The target is a polymerase beta nucleotidyltransferase domain-containing protein from Bacillales.

Target sequence: MKDERREQLLKQLRGIVTDVLDSENVQVYLFGSWARKEEKGSSDIDIAINPGDGEISPKKWLELLEKVEESTIPYNADIVDMKKVNVKLGESIKREGILWKDFKNE

Starting nanobody, numbered sequentially along the chain: EVQLVESGGGLVQPGGSLRLSCAASDYTFSDYIVGWYRQAPGKGREFVAAIFSADNTNYADSVKGRFTISRDNSKNTVYLQMNSLRAEDTAVYYCAAYNPRRHSGLYWGQGTQVTVSS

The predicted pose of the binder on its target:
Amino acid sequence: MKDERREQLLKQLRGIVTDVLDSENVQVYLFGSWARKEEKGSSDIDIAINPGDGEISPKKWLELLEKVEESTIPYNADIVDMKKVNVKLGESIKREGILWKDFKNE
Amino acid sequence: EVQLVESGGGLVQPGGSLRLSCAASDYTFSDYIVGWYRQAPGKGREFVAAIFSADNTNYADSVKGRFTISRDNSKNTVYLQMNSLRAEDTAVYYCAAYNPRRHSGLYWGQGTQVTVSS
Repeated sequence: MKDERREQLLKQLRGIVTDVLDSENVQVYLFGSWARKEEKGSSDIDIAINPGDGEISPKKWLELLEKVEESTIPYNADIVDMKKVNVKLGESIKREGILWKDFKNE
Repeated sequence: EVQLVESGGGLVQPGGSLRLSCAASDYTFSDYIVGWYRQAPGKGREFVAAIFSADNTNYADSVKGRFTISRDNSKNTVYLQMNSLRAEDTAVYYCAAYNPRRHSGLYWGQGTQVTVSS
């Protein structure tokens, strides 16, 4: 995949995800093969949401998934809740993930 | 992978009631966020209600006070109780489910028709 096309796709996906979650006090990470620049032509784009001590409403979760599904992005996006993944994966995401959105300052 | 099967649709008069069911094949369905959407002829699909747990639900403004979403995890089923039905509630109703714990896409059922007509 050309680097320019890759960056345009990730920018588009980041825009969708952060717009839907704009009002939420959450972190968003890109992780997995796309974060490591090791993606193959069929690789899903892995996204993690860390709600910290809060939570995201079921409507907001479904809205996020619906918006990504409706997009023109030709890859599946796997979006997981960091509160519900195993500890090893959660630590790996914090260590190696690319932060797309951070908690709001207070 | 999960299969979702909606049931309970039908023809009712205005003011009537129906209960829709969304049954799942996955025994971990209690981990899923589940929603109901509807699509009337010539219109886009619209959000109706969503549930994670009994204390964590959402409703579209147009159905608040008339519709109630609930779940019975022992039966791997989510329900939509629809009261005080109106003509504008006529649509195909779809169940959608997402497991935020695992790599999974948004799963959709096949839909069940609800027709509110005098």

Every structure and every effect on binding described here is predicted by computation rather than measured.

The first design carries the substitution I51T in CDR2 and is expected to bind about as well as the starting nanobody. Isoleucine and threonine both only graze target P58, so the switch to a smaller, more polar side chain probably has little to disturb. The starting nanobody remains the parent sequence.

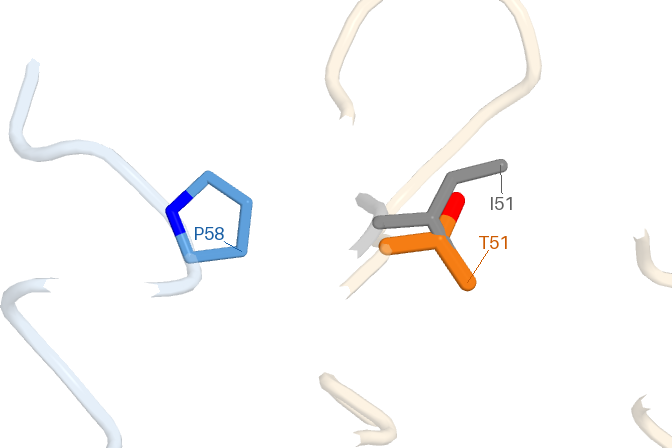
Binder substitution I51T near target P58, with the old side chain in gray, the new one in orange and target residues in blue. Throughout, dashed lines are the polar contacts of just the one model drawn; the description keeps to bonds found in a majority of the models.

With A50S, also in CDR2, the nanobody is expected to be a much weaker binder. The methyl group of A50 rests against target P58, whereas the serine design yields no reliable model of the complex. A plausible reading is that this close, nonpolar contact has no room for an added hydroxyl group. The parent sequence keeps A50.

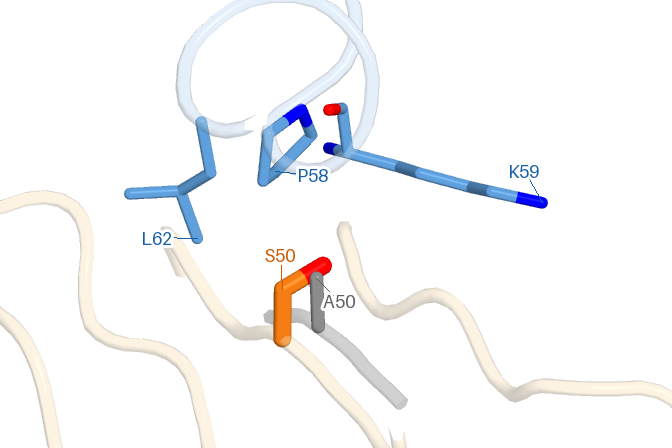
Substitution A50S, shown with target P58, K59 and L62.

T57N in CDR2 leaves predicted binding essentially unchanged. Threonine lies at the fringe of target P58, and asparagine does the same. Exchanging polar side chains at such a marginal position appears to matter little, and the substitution is not retained.

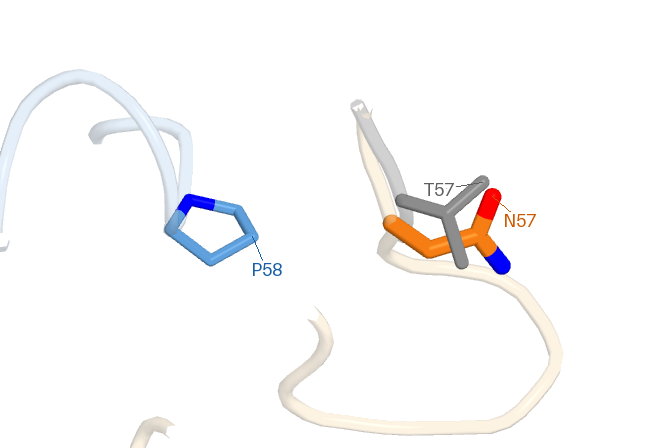
Substitution T57N, shown with target P58.

A design combining A50I and N58D in CDR2 is expected to be a far weaker binder than the parent sequence. In the parent, binder A50 and N58 both lie against target P58, and N58 also contacts target K59 and hydrogen bonds to its backbone. The new design cannot be placed on the target with confidence. Crowding by isoleucine would agree with the serine result at position 50, but this design cannot separate the two substitutions, and both are discarded.

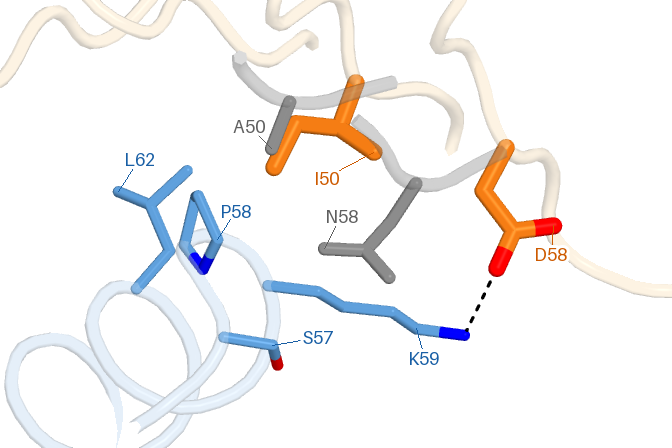
Substitutions A50I and N58D, shown with target S57, P58, K59 and L62.

Introducing L106A in CDR3 gives what is expected to be a much weaker binder. Leucine makes a hydrophobic contact with L65 on a target helix, and with alanine no dependable binding arrangement emerges. A methyl group is probably too short to cover this nonpolar surface. L106 stays in the parent sequence.

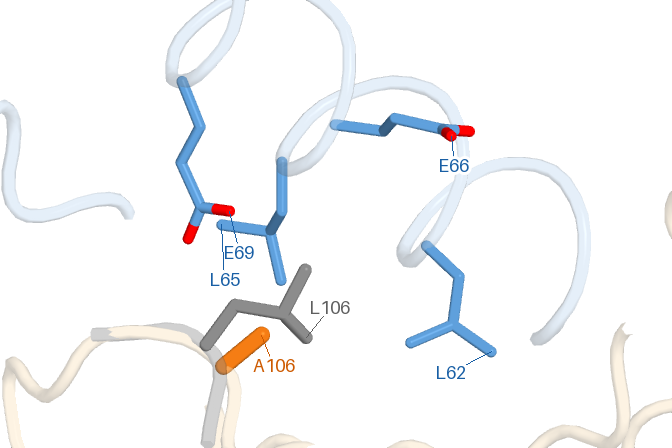
Substitution L106A, shown with target L62, L65, E66 and E69.

Together, Y98H and R101I in CDR3 produce a design that is expected to be a stronger binder. Histidine preserves what tyrosine does, lying against target W61 and L65 and hydrogen bonding to the backbone of target I79. Isoleucine takes over the contact of arginine with target K84, and binder L106 now also reaches target E66. Removing a positive charge beside a lysine may help, as may a more compact ring at position 98, but neither substitution is tested alone. This design becomes the parent sequence.

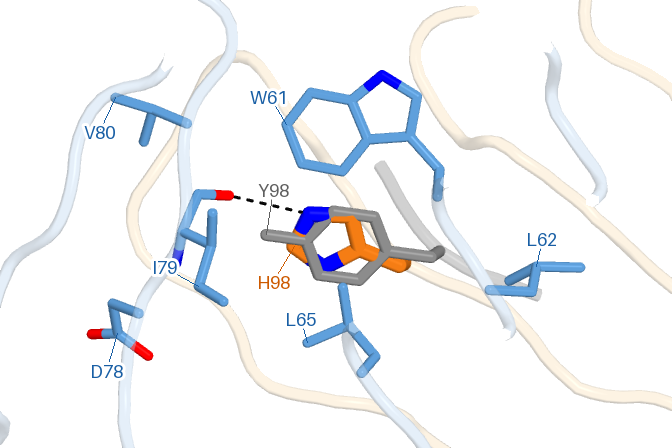
Substitution Y98H, shown with target W61, L62, L65, D78, I79 and V80.

The CDR3 substitution R102W is expected to make the nanobody neither a stronger nor a weaker binder. Arginine only skims target V80, and tryptophan comes no closer to a real contact. A large aromatic ring presumably offers little where it has no surface to cover, and the parent sequence is unchanged.

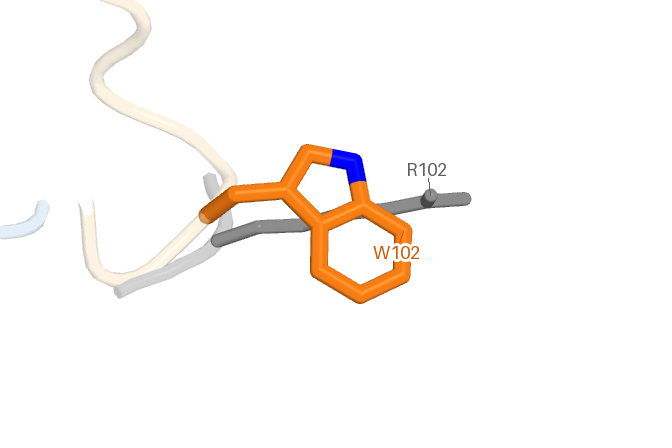
Substitution R102W, with no target residue near enough to be drawn.

For G35Q in CDR1, the expectation is a much weaker binder. Binder G35 sits just at the edge of contact with target L62, and the glutamine design has no convincing modelled complex. Because glycine lacks a side chain, its slight contact may conceal a need for empty space, either for the target helix or for neighboring nanobody residues. G35 is kept.

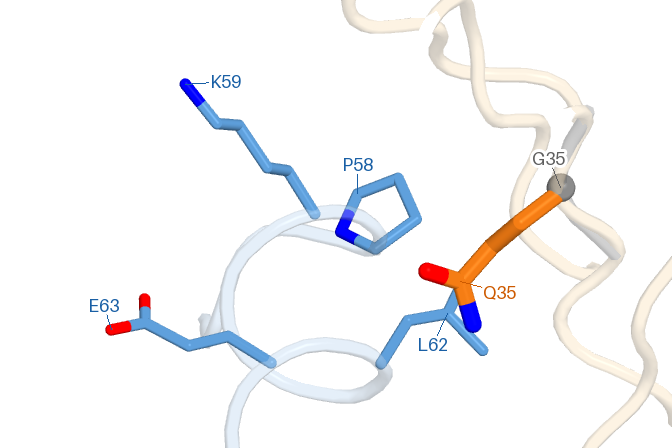
Substitution G35Q, with the variant overlaid on the pose of the parent sequence and target P58, K59, L62 and E63 drawn.

The design with N58K in CDR2 is expected to be a weaker binder. Lysine still touches target K59, but it gives up the contact of asparagine with target P58 and the hydrogen bond to the K59 backbone. It also puts a positive charge beside another, and its amine cannot accept a hydrogen bond. Binder N56 gains a contact with target E55 and a hydrogen bond to the backbone of target I56, which apparently do not compensate. The parent sequence retains N58.

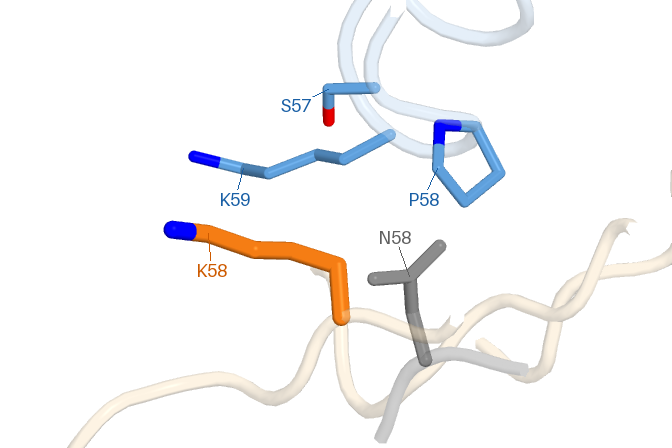
Substitution N58K, shown with target S57, P58 and K59.

N56D in CDR2 brings no appreciable change in expected binding. Aspartate, similar in shape to asparagine, maintains the contact with target P58 while placing a negative charge near target E55. Any repulsion seems mild, perhaps because water screens the charges beside this target loop. The substitution is not carried forward.

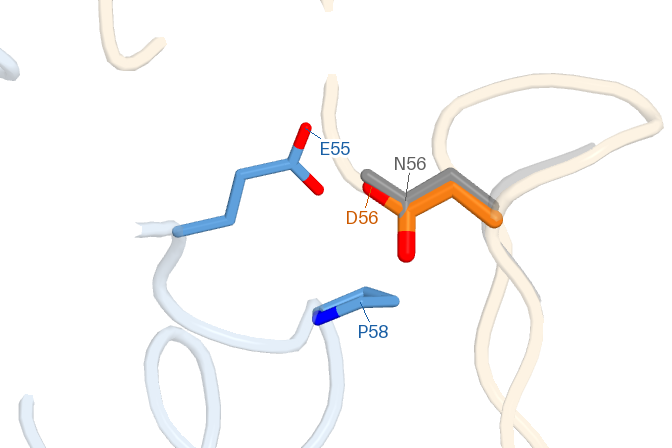
Substitution N56D, shown with target E55 and P58.

With F52I in CDR2, the design is expected to bind on a par with the parent sequence. Phenylalanine leans on target K84, whereas isoleucine contacts target P58 instead, and binder P100 loses its contact with target W61. These changes may roughly cancel, which suggests that an aromatic ring is dispensable here. The parent sequence stays as it is.

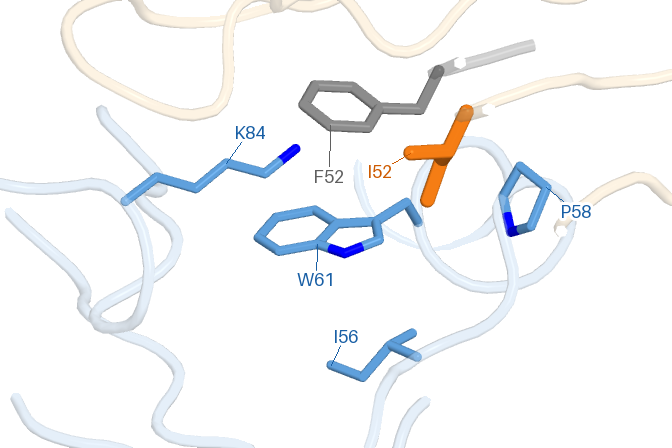
Substitution F52I, shown with target I56, P58, W61 and K84.

L106V in CDR3 is expected to yield a far weaker binder. Leucine spans target L65 and E66, while the shorter valine reaches L65 alone. New contacts appear in CDR2, where binder F52 meets target P58 and binder N56 touches target E55 and hydrogen bonds to the backbone of target I56, but they do not rescue the design. Taken with the alanine result, this suggests that position 106 needs the reach of leucine as well as its hydrophobicity. Valine is not adopted.

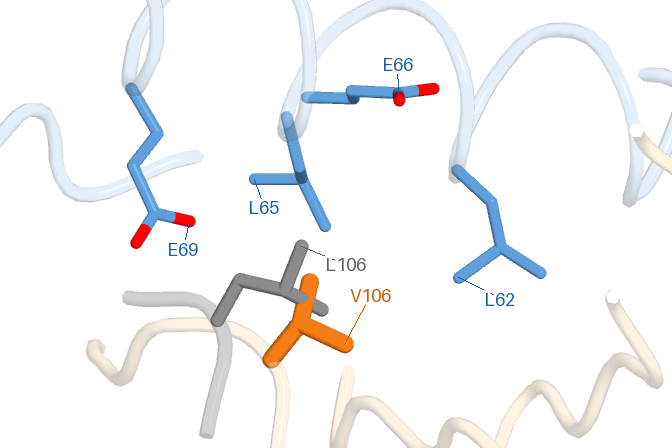
Substitution L106V, shown with target L62, L65, E66 and E69.

A nanobody bearing G35I in CDR1 is expected to be a much weaker binder. Glycine only brushes target L62, and although isoleucine might seem a natural partner for a leucine, no trustworthy complex is obtained. Polar and nonpolar replacements now give the same result, pointing to bulk as the likely problem. The parent sequence again keeps G35.

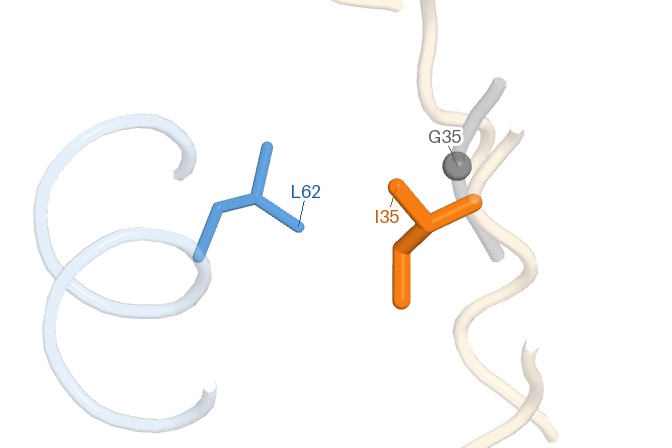
Substitution G35I, shown with target L62.

The CDR2 substitution F52D gives a design expected to be a stronger binder. Aspartate contacts target P58 in place of the contact phenylalanine makes with target K84, and the adjacent binder S53 now hydrogen bonds to K84. Binder N56 loses touch with P58. Isoleucine also shifts to P58 without a predicted benefit, so the gain may come from a small, negatively charged residue that favors a polar approach to the lysine, although no salt bridge is modelled. F52D joins Y98H and R101I in the new parent sequence.

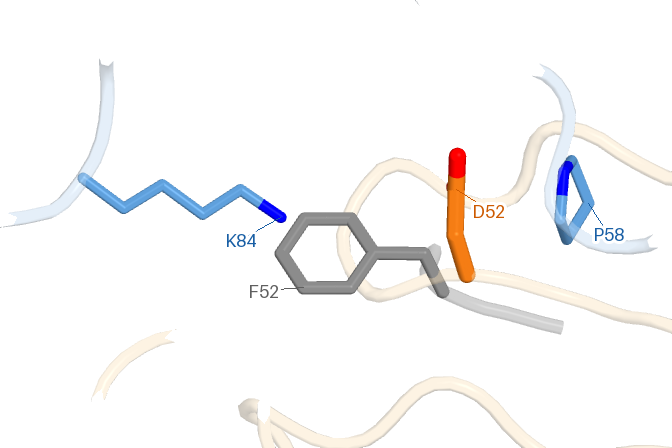
Substitution F52D, shown with target P58 and K84.

H98W in CDR3 is expected to leave binding strength about where it is. Tryptophan keeps the contacts with target W61 and L65 and lies against target I79, but it lacks the hydrogen bond that histidine makes to the I79 backbone. Elsewhere, binder Y37 loses its packing against target E66, binder S53 its hydrogen bond to target K84, and binder H103 its contact with target F31. The broader nonpolar face of tryptophan may offset these losses. H98 remains in the parent sequence.

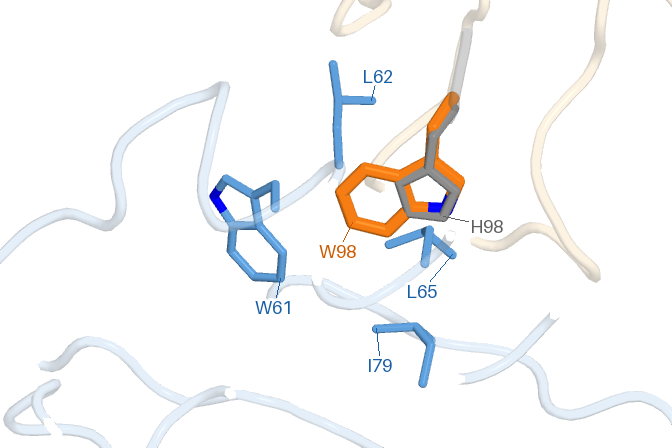
Substitution H98W, shown with target W61, L62, L65 and I79.

Pairing I51S with D52L in CDR2 results in a design expected to be a much weaker binder. Position 51 stays peripheral to target P58, and leucine touches P58 as aspartate does. Binder P100 gains a contact with target K84, while the hydrogen bond from binder S53 to K84 disappears. That loss is unlikely to be the whole explanation, since H98W also removes this bond with little predicted effect. The contacts do not account for so large a drop, and neither substitution can be singled out. Both are dropped.

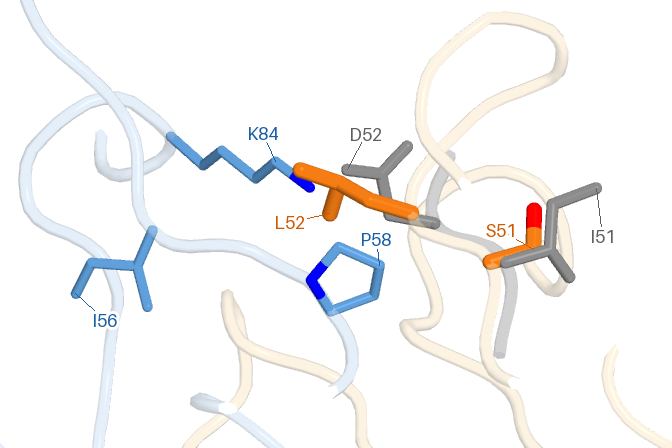
Substitutions D52L and I51S, shown with target I56, P58 and K84.

On its own, N58D in CDR2 is expected to give a binder of similar strength to the parent sequence. Aspartate reproduces the contacts of asparagine with target P58 and K59, including the backbone hydrogen bond. Given the lysine result, a short side chain able to accept a hydrogen bond seems to be what suits this position. The outcome also makes A50I the likelier cause of the predicted loss in the earlier pair, although the parent sequence has changed since then. N58 is retained.

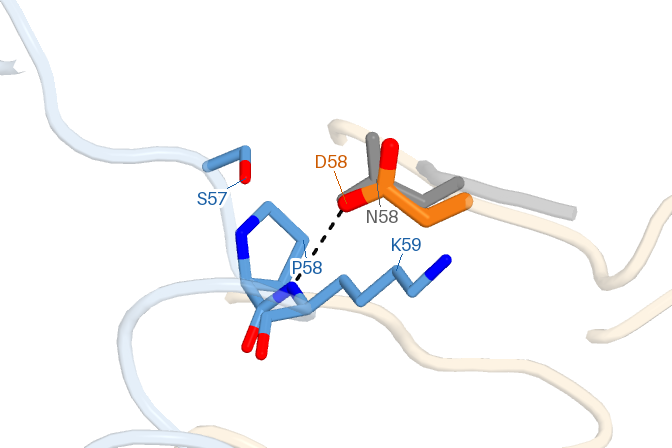
Substitution N58D, shown with target S57, P58 and K59.

With S104R in CDR3, a weaker binder is expected. Serine lies just within reach of target L65 and D78, whereas arginine forms a salt bridge with target D44 and presses against D78. Binder H103 meanwhile loses its contact with target F31. The new contacts look favorable and do not explain the result, though the cost of ordering and desolvating a long, charged side chain may outweigh them. The parent sequence keeps S104.

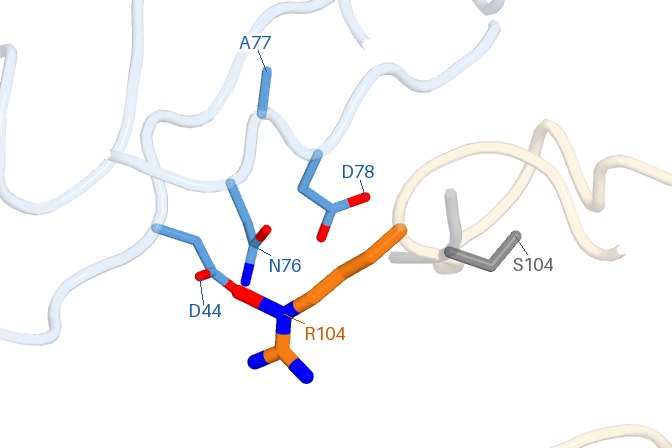
Substitution S104R, shown with target D44, N76, A77 and D78.

The design carrying H103G in CDR3 is expected to be a stronger binder. In the parent sequence, histidine lies against target F31 and D78 and hydrogen bonds to target D46. Glycine gives up these interactions and instead forms a backbone-to-backbone hydrogen bond with target I79. Removing the side chain probably lets the loop settle against the target strand, complementing the backbone hydrogen bond between binder P100 and target D81. This substitution is carried forward.

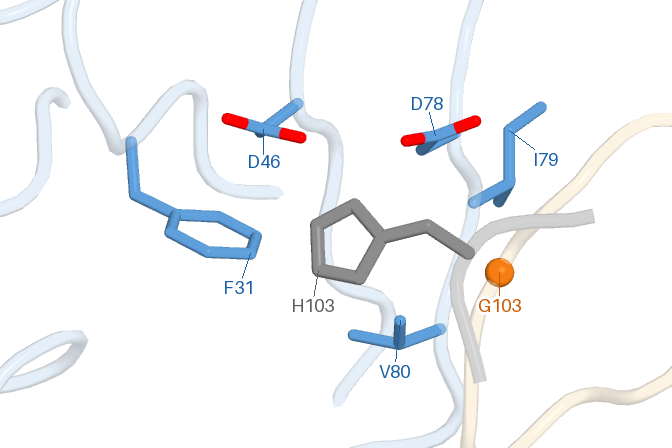
Substitution H103G, shown with target F31, D46, D78, I79 and V80.

The best design overall thus combines F52D, Y98H, R101I and H103G. Its interface is modelled with confidence, and it is expected to be a much stronger binder than the starting nanobody.

Final sequence: EVQLVESGGGLVQPGGSLRLSCAASDYTFSDYIVGWYRQAPGKGREFVAAIDSADNTNYADSVKGRFTISRDNSKNTVYLQMNSLRAEDTAVYYCAAHNPIRGSGLYWGQGTQVTVSS

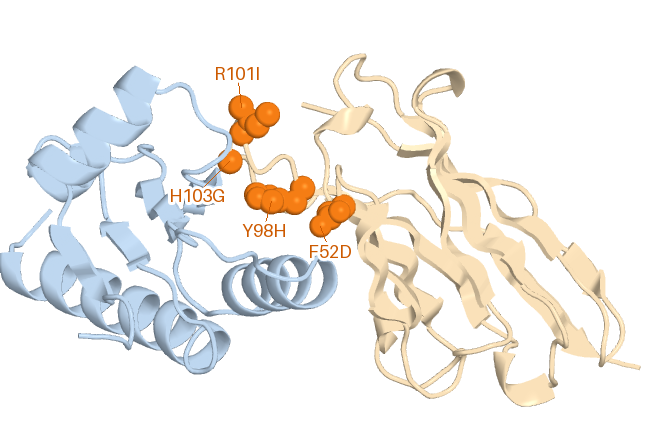
The whole final complex, with the target in pale blue, the binder in pale orange and the side chains that differ from the start as orange spheres.

The predictions favor a binder that closely covers the helical surface formed by target P58, K59, W61, L62 and L65. Binder I33, F47, A50 and L106 supply nonpolar contacts there, while framework Y37 and W108 hydrogen bond to target E66 and E69. Size appears critical at several positions, with glycine preferred at binder position 35, alanine at 50 and leucine at 106. Position 58 suits a short hydrogen bond acceptor, asparagine or aspartate, and position 98 accommodates an aromatic ring against target W61 and L65.

Along the target strand, the predictions favor hydrogen bonds to the backbone, made by binder H98 and G103 with target I79 and by binder P100 with target D81. Around target K84, the preferred arrangement has aspartate at binder position 52, a hydrogen bond from S53 and isoleucine at 101, the last supported only in combination with H98. The single substitutions tried at binder positions 51, 56, 57 and 102 make little predicted difference. The models argue against adding bulk at 35 or 50, shortening L106, pairing I51S with D52L, and placing lysine at 58 or arginine at 104, even though that arginine forms a salt bridge.